The starting design is a 116-residue nanobody that sits against a largely helical surface of a MerR family transcriptional regulator from Bacteroidota. All structures and binding outcomes here are computed predictions, and none has been measured.

Target sequence: MLINELSRRTGIPIATLRYYEGYGLITGRPDSSIRSNNYKHYDEETVALVEWIIEAKQAGFTLGEIKQWLNDWFNKRLSVSRKLEIVHKKIAEVDEKISQLRRLKKLLQRGIRDIENDVC

Starting nanobody: QLQLVESGGGLVQAGGSMRLSCAASGSKISGIVGWHRQAPGKQRELVAAILAGFMSYDDSVKGRFTISRDNTKNTVYLQMNSLKVEDTAVYYCARSLYMGIFVDYWGQGTQVTVSS

Folding the sequences together gives this model.
Amino acid sequence: MLINELSRRTGIPIATLRYYEGYGLITGRPDSSIRSNNYKHYDEETVALVEWIIEAKQAGFTLGEIKQWLNDWFNKRLSVSRKLEIVHKKIAEVDEKISQLRRLKKLLQRGIRDIENDVC
Amino acid sequence: QLQLVESGGGLVQAGGSMRLSCAASGSKISGIVGWHRQAPGKQRELVAAILAGFMSYDDSVKGRFTISRDNTKNTVYLQMNSLKVEDTAVYYCARSLYMGIFVDYWGQGTQVTVSS
């Protein structure tokens, strides 16, 4: 399939898919049946890969983290110590976001009291 | 909601073959799909995993087990050949998001018993 069909199948804009390809997360192949072919073709496995990238991003992983995991998968299995390192780092990032959200909540609660006591 | 149902388990003689199926429903099977097994009194262990067309196997099953995906049937398979008594376990299908360690959906399991 061409990139426009890949975009339709995954719901991801063509520009984003081109960015994923330039970043090395997905790869299209020239059609060998055409001598002068400047179109890249993608298969069903590429659809599955893009869908996984979306889910991992929604879970809070960066494209850099996703790429590093794919490289580790292709070259060798991840060690227990490396897996623990990645998990501990992600937990620390989540803890920081929780702290930021708690601070925001307190600010909003203060804002409610200011509105009730003032003519904003 | 994704639901996973394993089938194809049972009793088989050592040296025999068996194919397990993991049928998904409720949504399209996506992400990393793995087969885990748990023998009585042992910890659950990852046996094989598939991400798109890329497969990974535990050393204990390399060359004997093959994981595959059929997206048209929304199903993942585990072909088990040259079965050994130590392959006896409950086999679980699982979906995970990242690195094969963040499982968010488990099947109920299917028993595989290998007799000598």

Numbering runs sequentially along each chain rather than by an antibody scheme, and residues belong to the nanobody unless marked as the target's.

I32 in CDR1 and L51, F54 and S56 in CDR2 gather around target W73. From CDR3, Y98 and M99 lie against target W69 and I86. Polar contacts complete the fit: K28 forms a salt bridge with target E51, while S30 and R95 engage target E55. Each trial modifies the current lead, the best design so far, and is compared with it.

## Trial 1

Problem: G53 in CDR2 grazes target E45. L97 in CDR3 rests on target E55 and makes a backbone hydrogen bond to target W52. Is predicted binding tighter or looser after G53→A/L97→D?

Solution: Neither, really, so the start remains the lead. A53 settles against target E45, and D97 finds no lasting partner. The pose shifts and Y98 takes over the leucine's contacts, which may offset their loss.

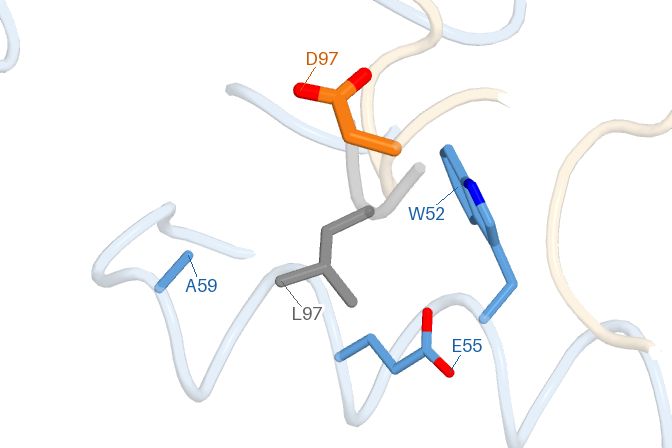
L97→D near target W52, E55 and A59, with the old side chain gray, the new one orange and target residues blue. In every panel, a dashed line is a polar contact in that particular model; only those that persist from model to model count as bonds in the text.

## Trial 2

Problem: F54 touches target W73 and F74. Y98 lies against target F61, W69 and I86 and hydrogen-bonds to the backbone of target E65. Would F54→W/Y98→Q help or hurt the modelled interaction?

Solution: Hurt. W54 reaches target L70, N71 and F74, but Q98 only brushes target A59, and the shifted pose loses the K28 and R95 salt bridges. Those losses may explain the decline, though neither substitution is isolated.

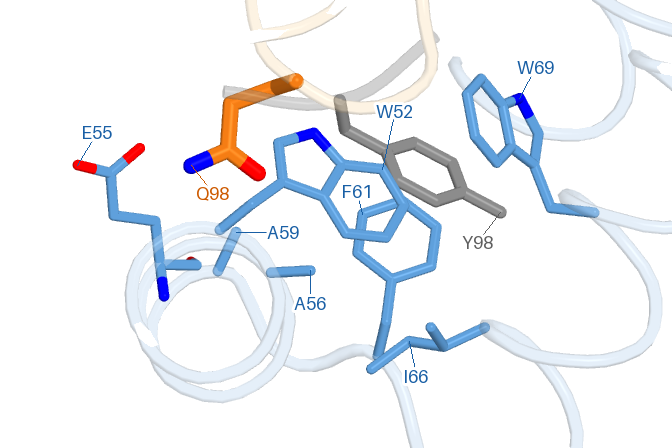
Y98→Q among target A59, F61 and W69.

## Trial 3

Problem: G31 in CDR1 skims target W52 and E55, and R95 in CDR3 forms a salt bridge with that glutamate. Is predicted binding preserved, improved or reduced following G31→K/R95→K?

Solution: Reduced. K31 makes only glancing contact with target E51 and E55, K95 holds nothing steadily, and the pose moves. Positive charge alone apparently cannot replace a well-placed arginine salt bridge.

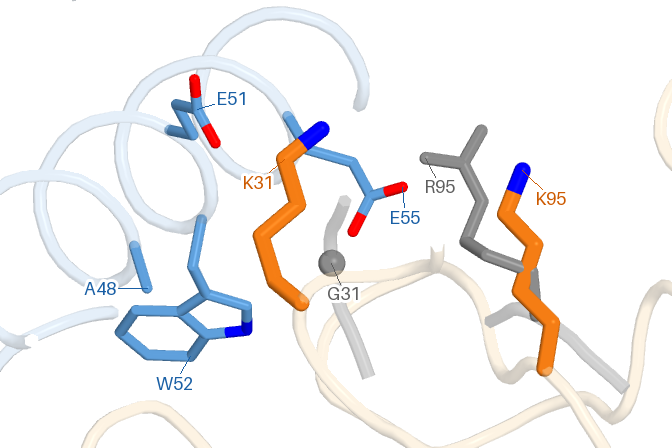
G31→K/R95→K beside target E51, W52 and E55.

## Trial 4

Problem: In CDR3, S96 has no consistent partner, while L97 engages target W52 and E55. Classify S96→M/L97→G as likely to be affinity-enhancing, affinity-reducing or neutral.

Solution: Affinity-enhancing in the prediction, and both substitutions enter the current lead. M96 lies against target W73, while G97 hardly meets target E55. The nanobody resettles, bringing framework L46 onto target W73, and I32 and L51 onto target F74. Methionine adds nonpolar surface and glycine may let the loop adjust, but their contributions cannot be separated.

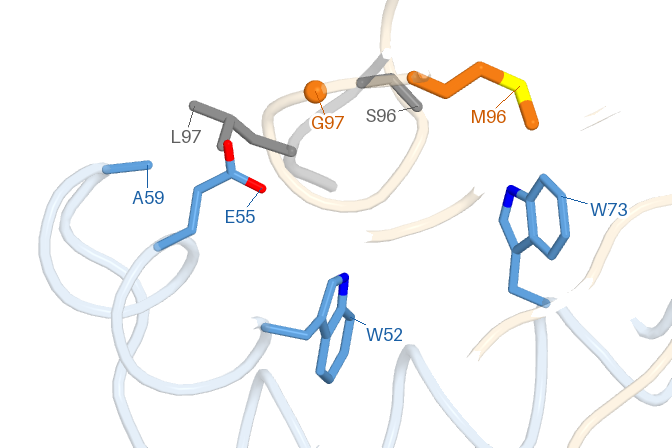
S96→M/L97→G with target W52, E55 and W73.

## Trial 5

Problem: S30 now grazes target E51, and L51 sits against target W52 and F74. Is binding expected to be tighter or looser after S30→H/L51→Y?

Solution: Much looser. H30 hydrogen-bonds to target E55, and Y51 packs widely and bonds to the backbone of target A48, L49 and W52. These gains do not explain the result. The K28 salt bridge is lost, however, and burying a tyrosine hydroxyl may carry a cost.

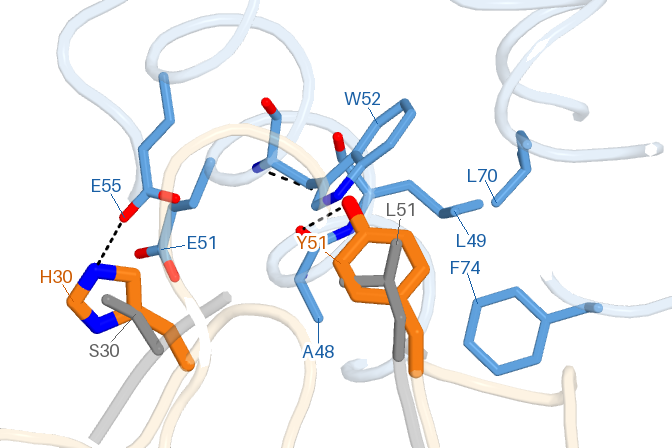
S30→H/L51→Y amid target A48, L49, W52 and E55.

## Trial 6

Problem: I32 touches target W52, W73 and F74. M99 nestles among target W52, A56, F61, I66 and W69, with a backbone hydrogen bond to the last. Would I32→E/M99→F help or hurt predicted binding?

Solution: Hurt, badly. E32 hydrogen-bonds to target W73, while F99 loses both target I66 and the backbone bond as the pose shifts. A charge among aromatic rings is probably costly, and rigid phenylalanine may fit less well than methionine.

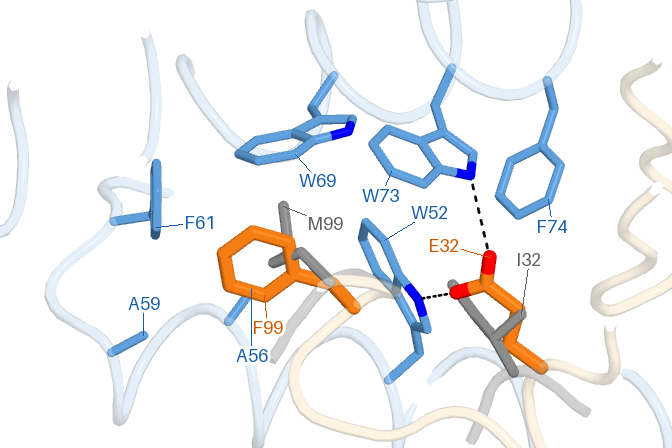
I32→E/M99→F against target W52, F61, W69 and W73.

## Trial 7

Problem: In CDR2, G53 brushes target E45 and D58 brushes target K76. Is computed binding preserved, improved or reduced following G53→L/D58→T?

Solution: Preserved, and the current lead stands. L53 leans on target E45, while T58 remains just within reach of target K76. Both positions seem peripheral enough to tolerate change.

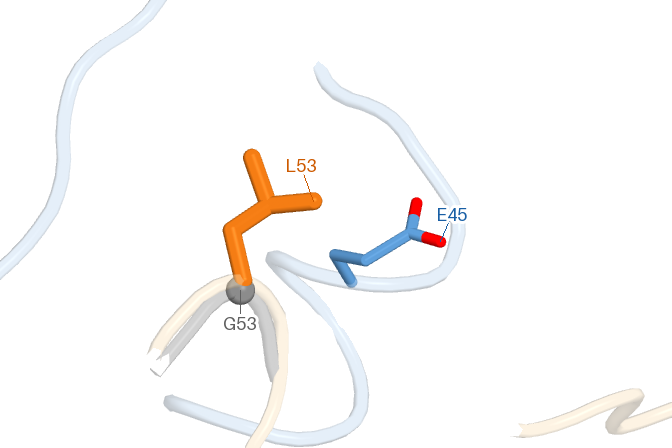
G53→L next to target E45.

## Trial 8

Problem: I32 contacts target W52, W73 and F74, and I101 in CDR3 contacts target F61, W69 and V87. Classify the predicted effect of I32→V/I101→L as affinity-enhancing, affinity-reducing or neutral.

Solution: Neutral, so neither is kept. V32 retains only target W73, L101 moves to target K83 and I86, and Y98 picks up target F61. Both replacements remain aliphatic, which may be why the rearrangement costs little.

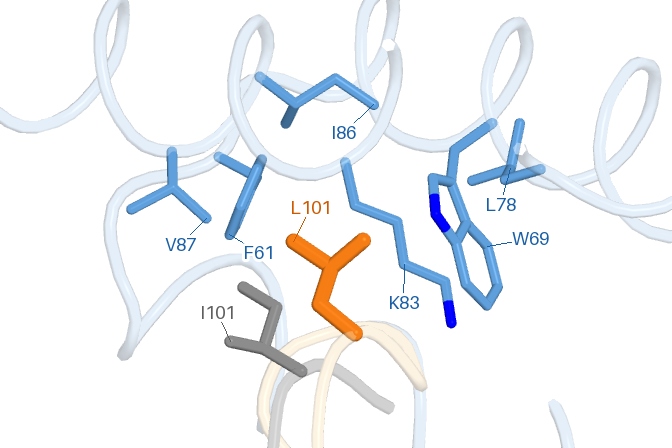
I101→L near target F61, K83, I86 and V87.

## Trial 9

Problem: Y98 now rests on target A59, while M99 fills the pocket between target W52, A56, F61, I66 and W69. Is modelled binding tighter or looser after Y98→V/M99→Q?

Solution: Looser. V98 meets target E55, A56 and F61, but Q99 keeps only target F61 and W69. Although glutamine is about as long as methionine, its polar amide probably suits this greasy pocket poorly.

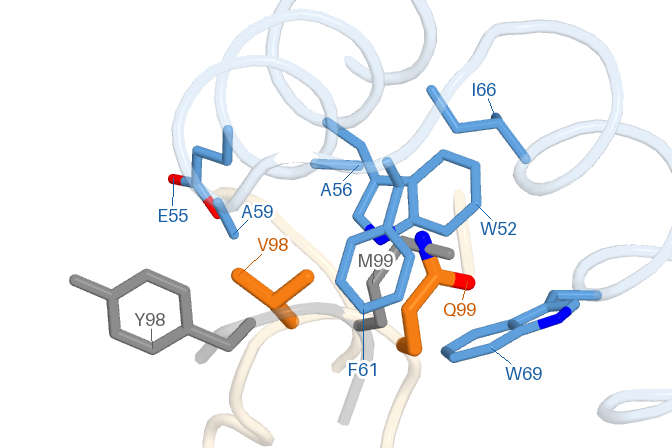
Y98→V/M99→Q among target E55, A56, F61 and W69.

## Trial 10

Problem: A52 in CDR2 fits against target E45 and L49, and Y98 against target A59. Would A52→D/Y98→R help or hurt the predicted interaction?

Solution: Hurt, severely. The variant cannot be placed reliably, so its contacts are unknown. Repulsion between D52 and target E45 is plausible, though the arginine could also contribute.

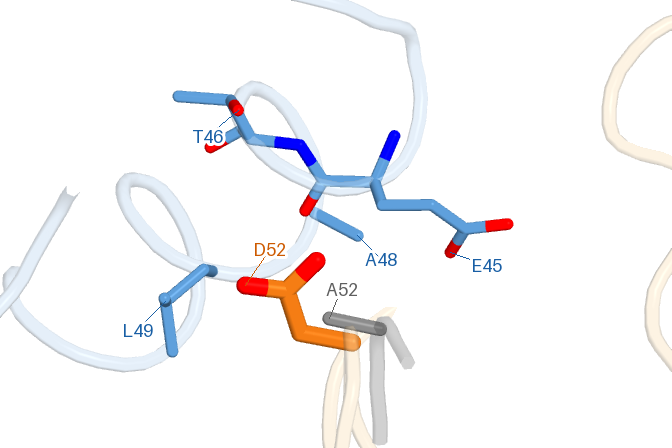
A52→D overlaid on the current lead's pose, beside target E45, A48 and L49.

## Trial 11

Problem: In CDR2, L51 contacts target W52 and F74, and M55 just reaches target F74. Is binding predicted to be preserved, improved or reduced following L51→W/M55→Y?

Solution: Greatly reduced. No trustworthy pose emerges, so contacts cannot supply the reason. Tryptophan may simply be too bulky for the space that leucine occupies.

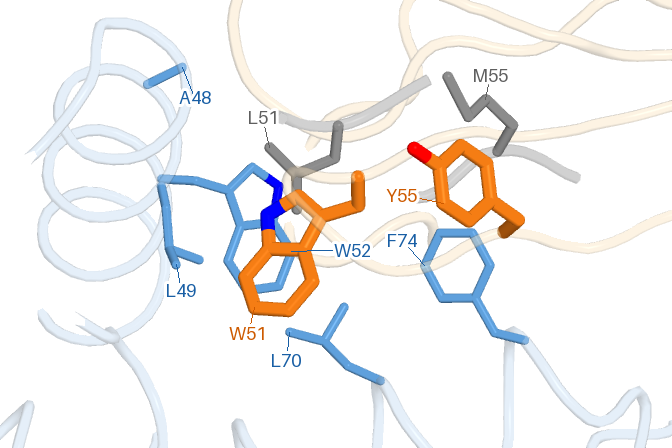
L51→W/M55→Y with target L49, W52 and F74.

## Trial 12

Problem: S56 touches target F74, and M99 occupies its pocket beside target W52 and W69. Classify S56→N/M99→G by expected affinity: enhancing, reducing or neutral.

Solution: Predicted to be affinity-reducing. N56 adds a hydrogen bond to the backbone of target F74, but Y57 loses its backbone bond to target K76, and G99 merely skims the pocket. Leaving that hydrophobic space unfilled is the likeliest cost.

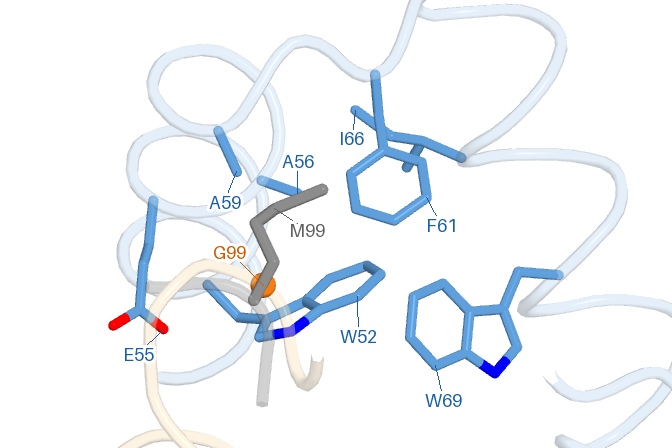
M99→G amid target W52, F61, I66 and W69.

## Trial 13

Problem: A52 lies against target E45 and L49, and F54 now spans target L70 and F74. Is computed binding tighter or looser after A52→R/F54→H?

Solution: Far looser. R52 touches target E45 without forming a salt bridge, H54 keeps only target F74, and I101 loses target W69 and V87. The more polar pair appears to give up hydrophobic packing for little in return.

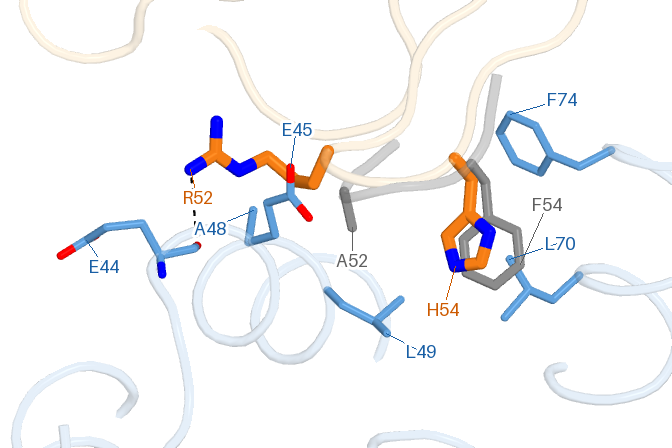
A52→R/F54→H near target E45, L49, L70 and F74.

## Trial 14

Problem: F54 contacts target L70 and F74, and Y98 contacts target A59. Would F54→L/Y98→T help or hurt modelled binding?

Solution: Help, and this variant becomes the current lead. L54 keeps both partners, while T98 lightly brushes target E55, A59 and F61. The contacts do not account for the gain, though they suggest that this pose has no need of a large ring at position 98.

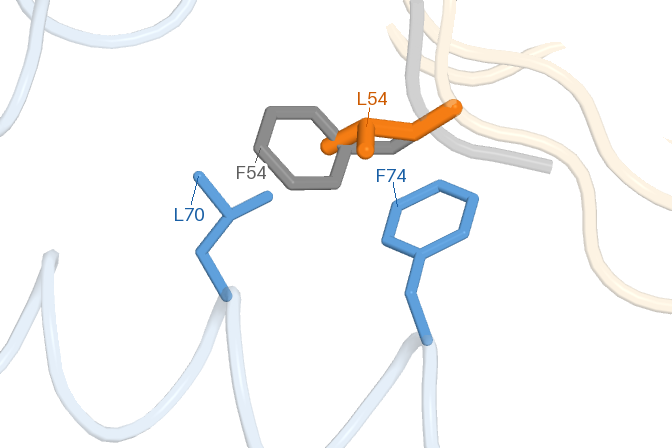
F54→L against target L70 and F74.

## Trial 15

Problem: L51 rests on target W52 and F74, and A52 on target E45. Is predicted binding preserved, improved or reduced following L51→I/A52→H?

Solution: Sharply reduced. I51 meets target W52 and W73, and H52 meets target E45 and L49. Meanwhile I32 loses target W73 and F74, and L46 loses target W73. Different branching at position 51 or added bulk at 52 may disturb the packing around these rings.

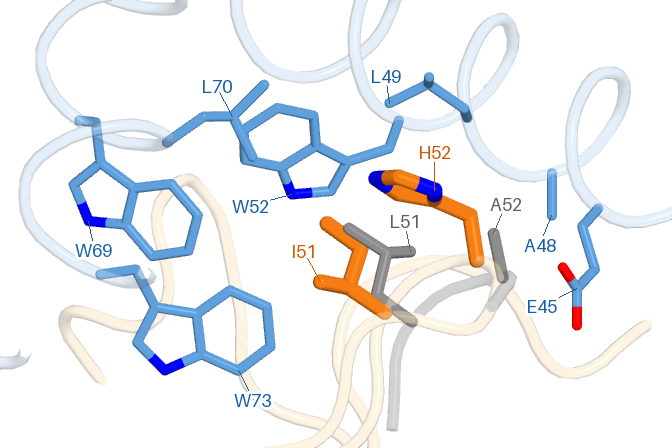
L51→I/A52→H beside target E45, L49, W52 and W73.

## Trial 16

Problem: G53 grazes target E45, and L54 touches target L70 and F74. Classify the modelled G53→N/L54→F variant as affinity-enhancing, affinity-reducing or neutral.

Solution: Affinity-enhancing, as computed, and both substitutions are carried forward. N53 settles against target E45, and the nanobody's framework N71 gains a hydrogen bond to that glutamate. The restored F54 has the same partners as leucine. The new polar contact may explain the gain, but the ring could share the credit.

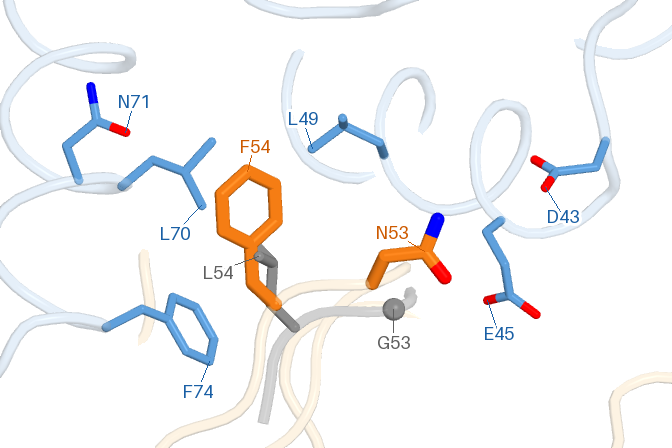
G53→N/L54→F with target E45, L70 and F74.

## Trial 17

Problem: F54 spans target L70 and F74, while M55 skims target F74. Is predicted binding tighter or looser after F54→I/M55→T?

Solution: Looser. I54 keeps target F74 but loses target L70, and T55 stays marginal. Isoleucine branches close to the backbone, which may deny it the reach of leucine or phenylalanine.

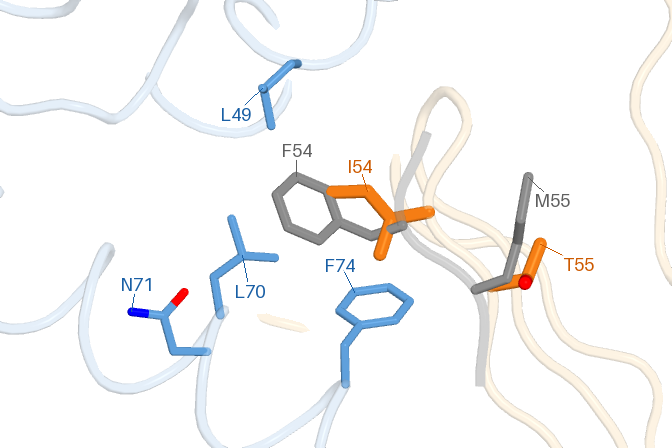
F54→I/M55→T near target L70 and F74.

## Trial 18

Problem: F54 lies on target L70 and F74, and I101 on target F61, W69 and V87. Would F54→W/I101→R help or hurt the computed interaction?

Solution: Hurt, by a wide margin. W54 adds target N71 to its partners, but R101 finds no stable contact, and framework D59 loses its salt bridge with target K76. Arginine probably abandons the hydrophobic patch because of its charge, although tryptophan's bulk may also matter.

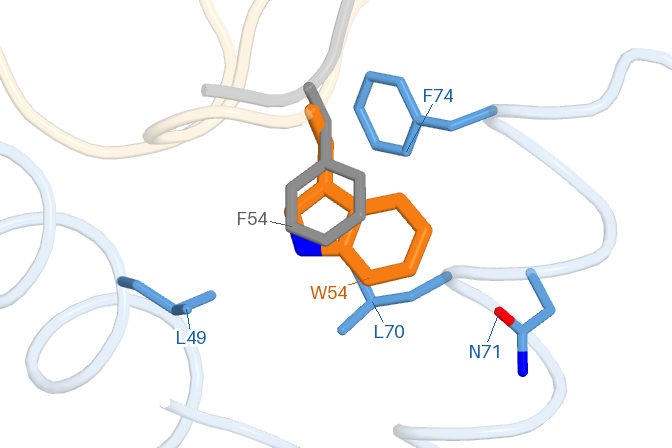
F54→W beside target L70, N71 and F74.

## Trial 19

Problem: S56 touches target F74, and M99 contacts target W52, A56, F61, I66 and W69. Is expected binding preserved, improved or reduced following S56→R/M99→I?

Solution: Preserved, leaving the current lead in place. I99 loses target I66 but keeps the other pocket contacts and the backbone bond to target W69. R56 lies along target W73, F74 and K76 and bonds to the backbone of target W73, though repulsion from nearby target K83 may offset these gains.

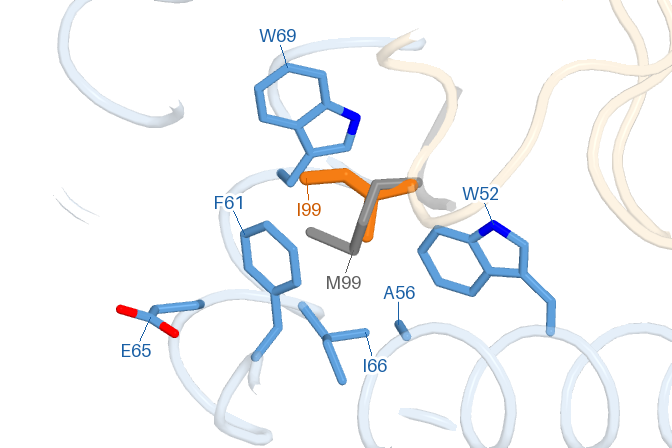
M99→I among target W52, F61, I66 and W69.

## What the target wants

The best design overall comes from trial 16. It carries G53→N/S96→M/L97→G/Y98→T and is predicted to bind far better than the start, with a confidently modelled interface.

Final nanobody: QLQLVESGGGLVQAGGSMRLSCAASGSKISGIVGWHRQAPGKQRELVAAILANFMSYDDSVKGRFTISRDNTKNTVYLQMNSLKVEDTAVYYCARMGTMGIFVDYWGQGTQVTVSS

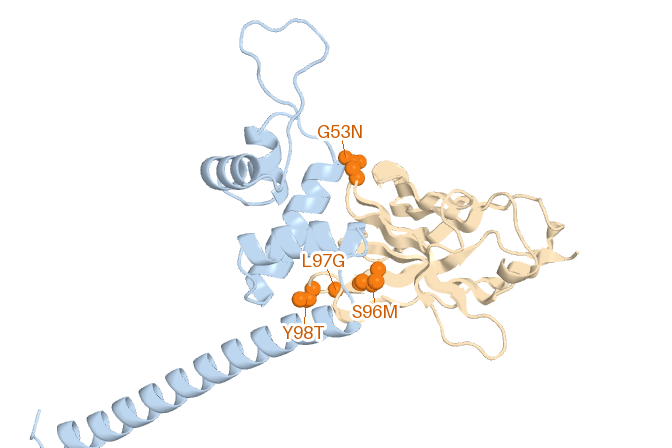
The final complex, with the target pale blue, the nanobody pale orange and side chains that differ from the start as orange spheres.

The predictions favor well-fitted nonpolar side chains against the target's aromatic residues. I32, L46, A49 and M96 surround target W73, L51 bridges target W52 and F74, and phenylalanine or leucine at position 54 covers target L70 and F74. Methionine at 99 fills the pocket by target F61 and W69, with isoleucine tolerated. Positions 32 and 101 suit aliphatic residues, and 97 and 98 can be small.

Around this core, the favored design keeps salt bridges from K28 to target E51, R95 to target E55 and D59 to target K76, while the nanobody's N53 and N71 meet target E45.

Because the substitutions come in pairs, each single-position lesson is an inference. With that caution, the predictions favor keeping L51, R95 and the small A52. They also favor avoiding charge at 32 or 101, glycine, glutamine or phenylalanine at 99, and tryptophan, histidine or isoleucine at 54.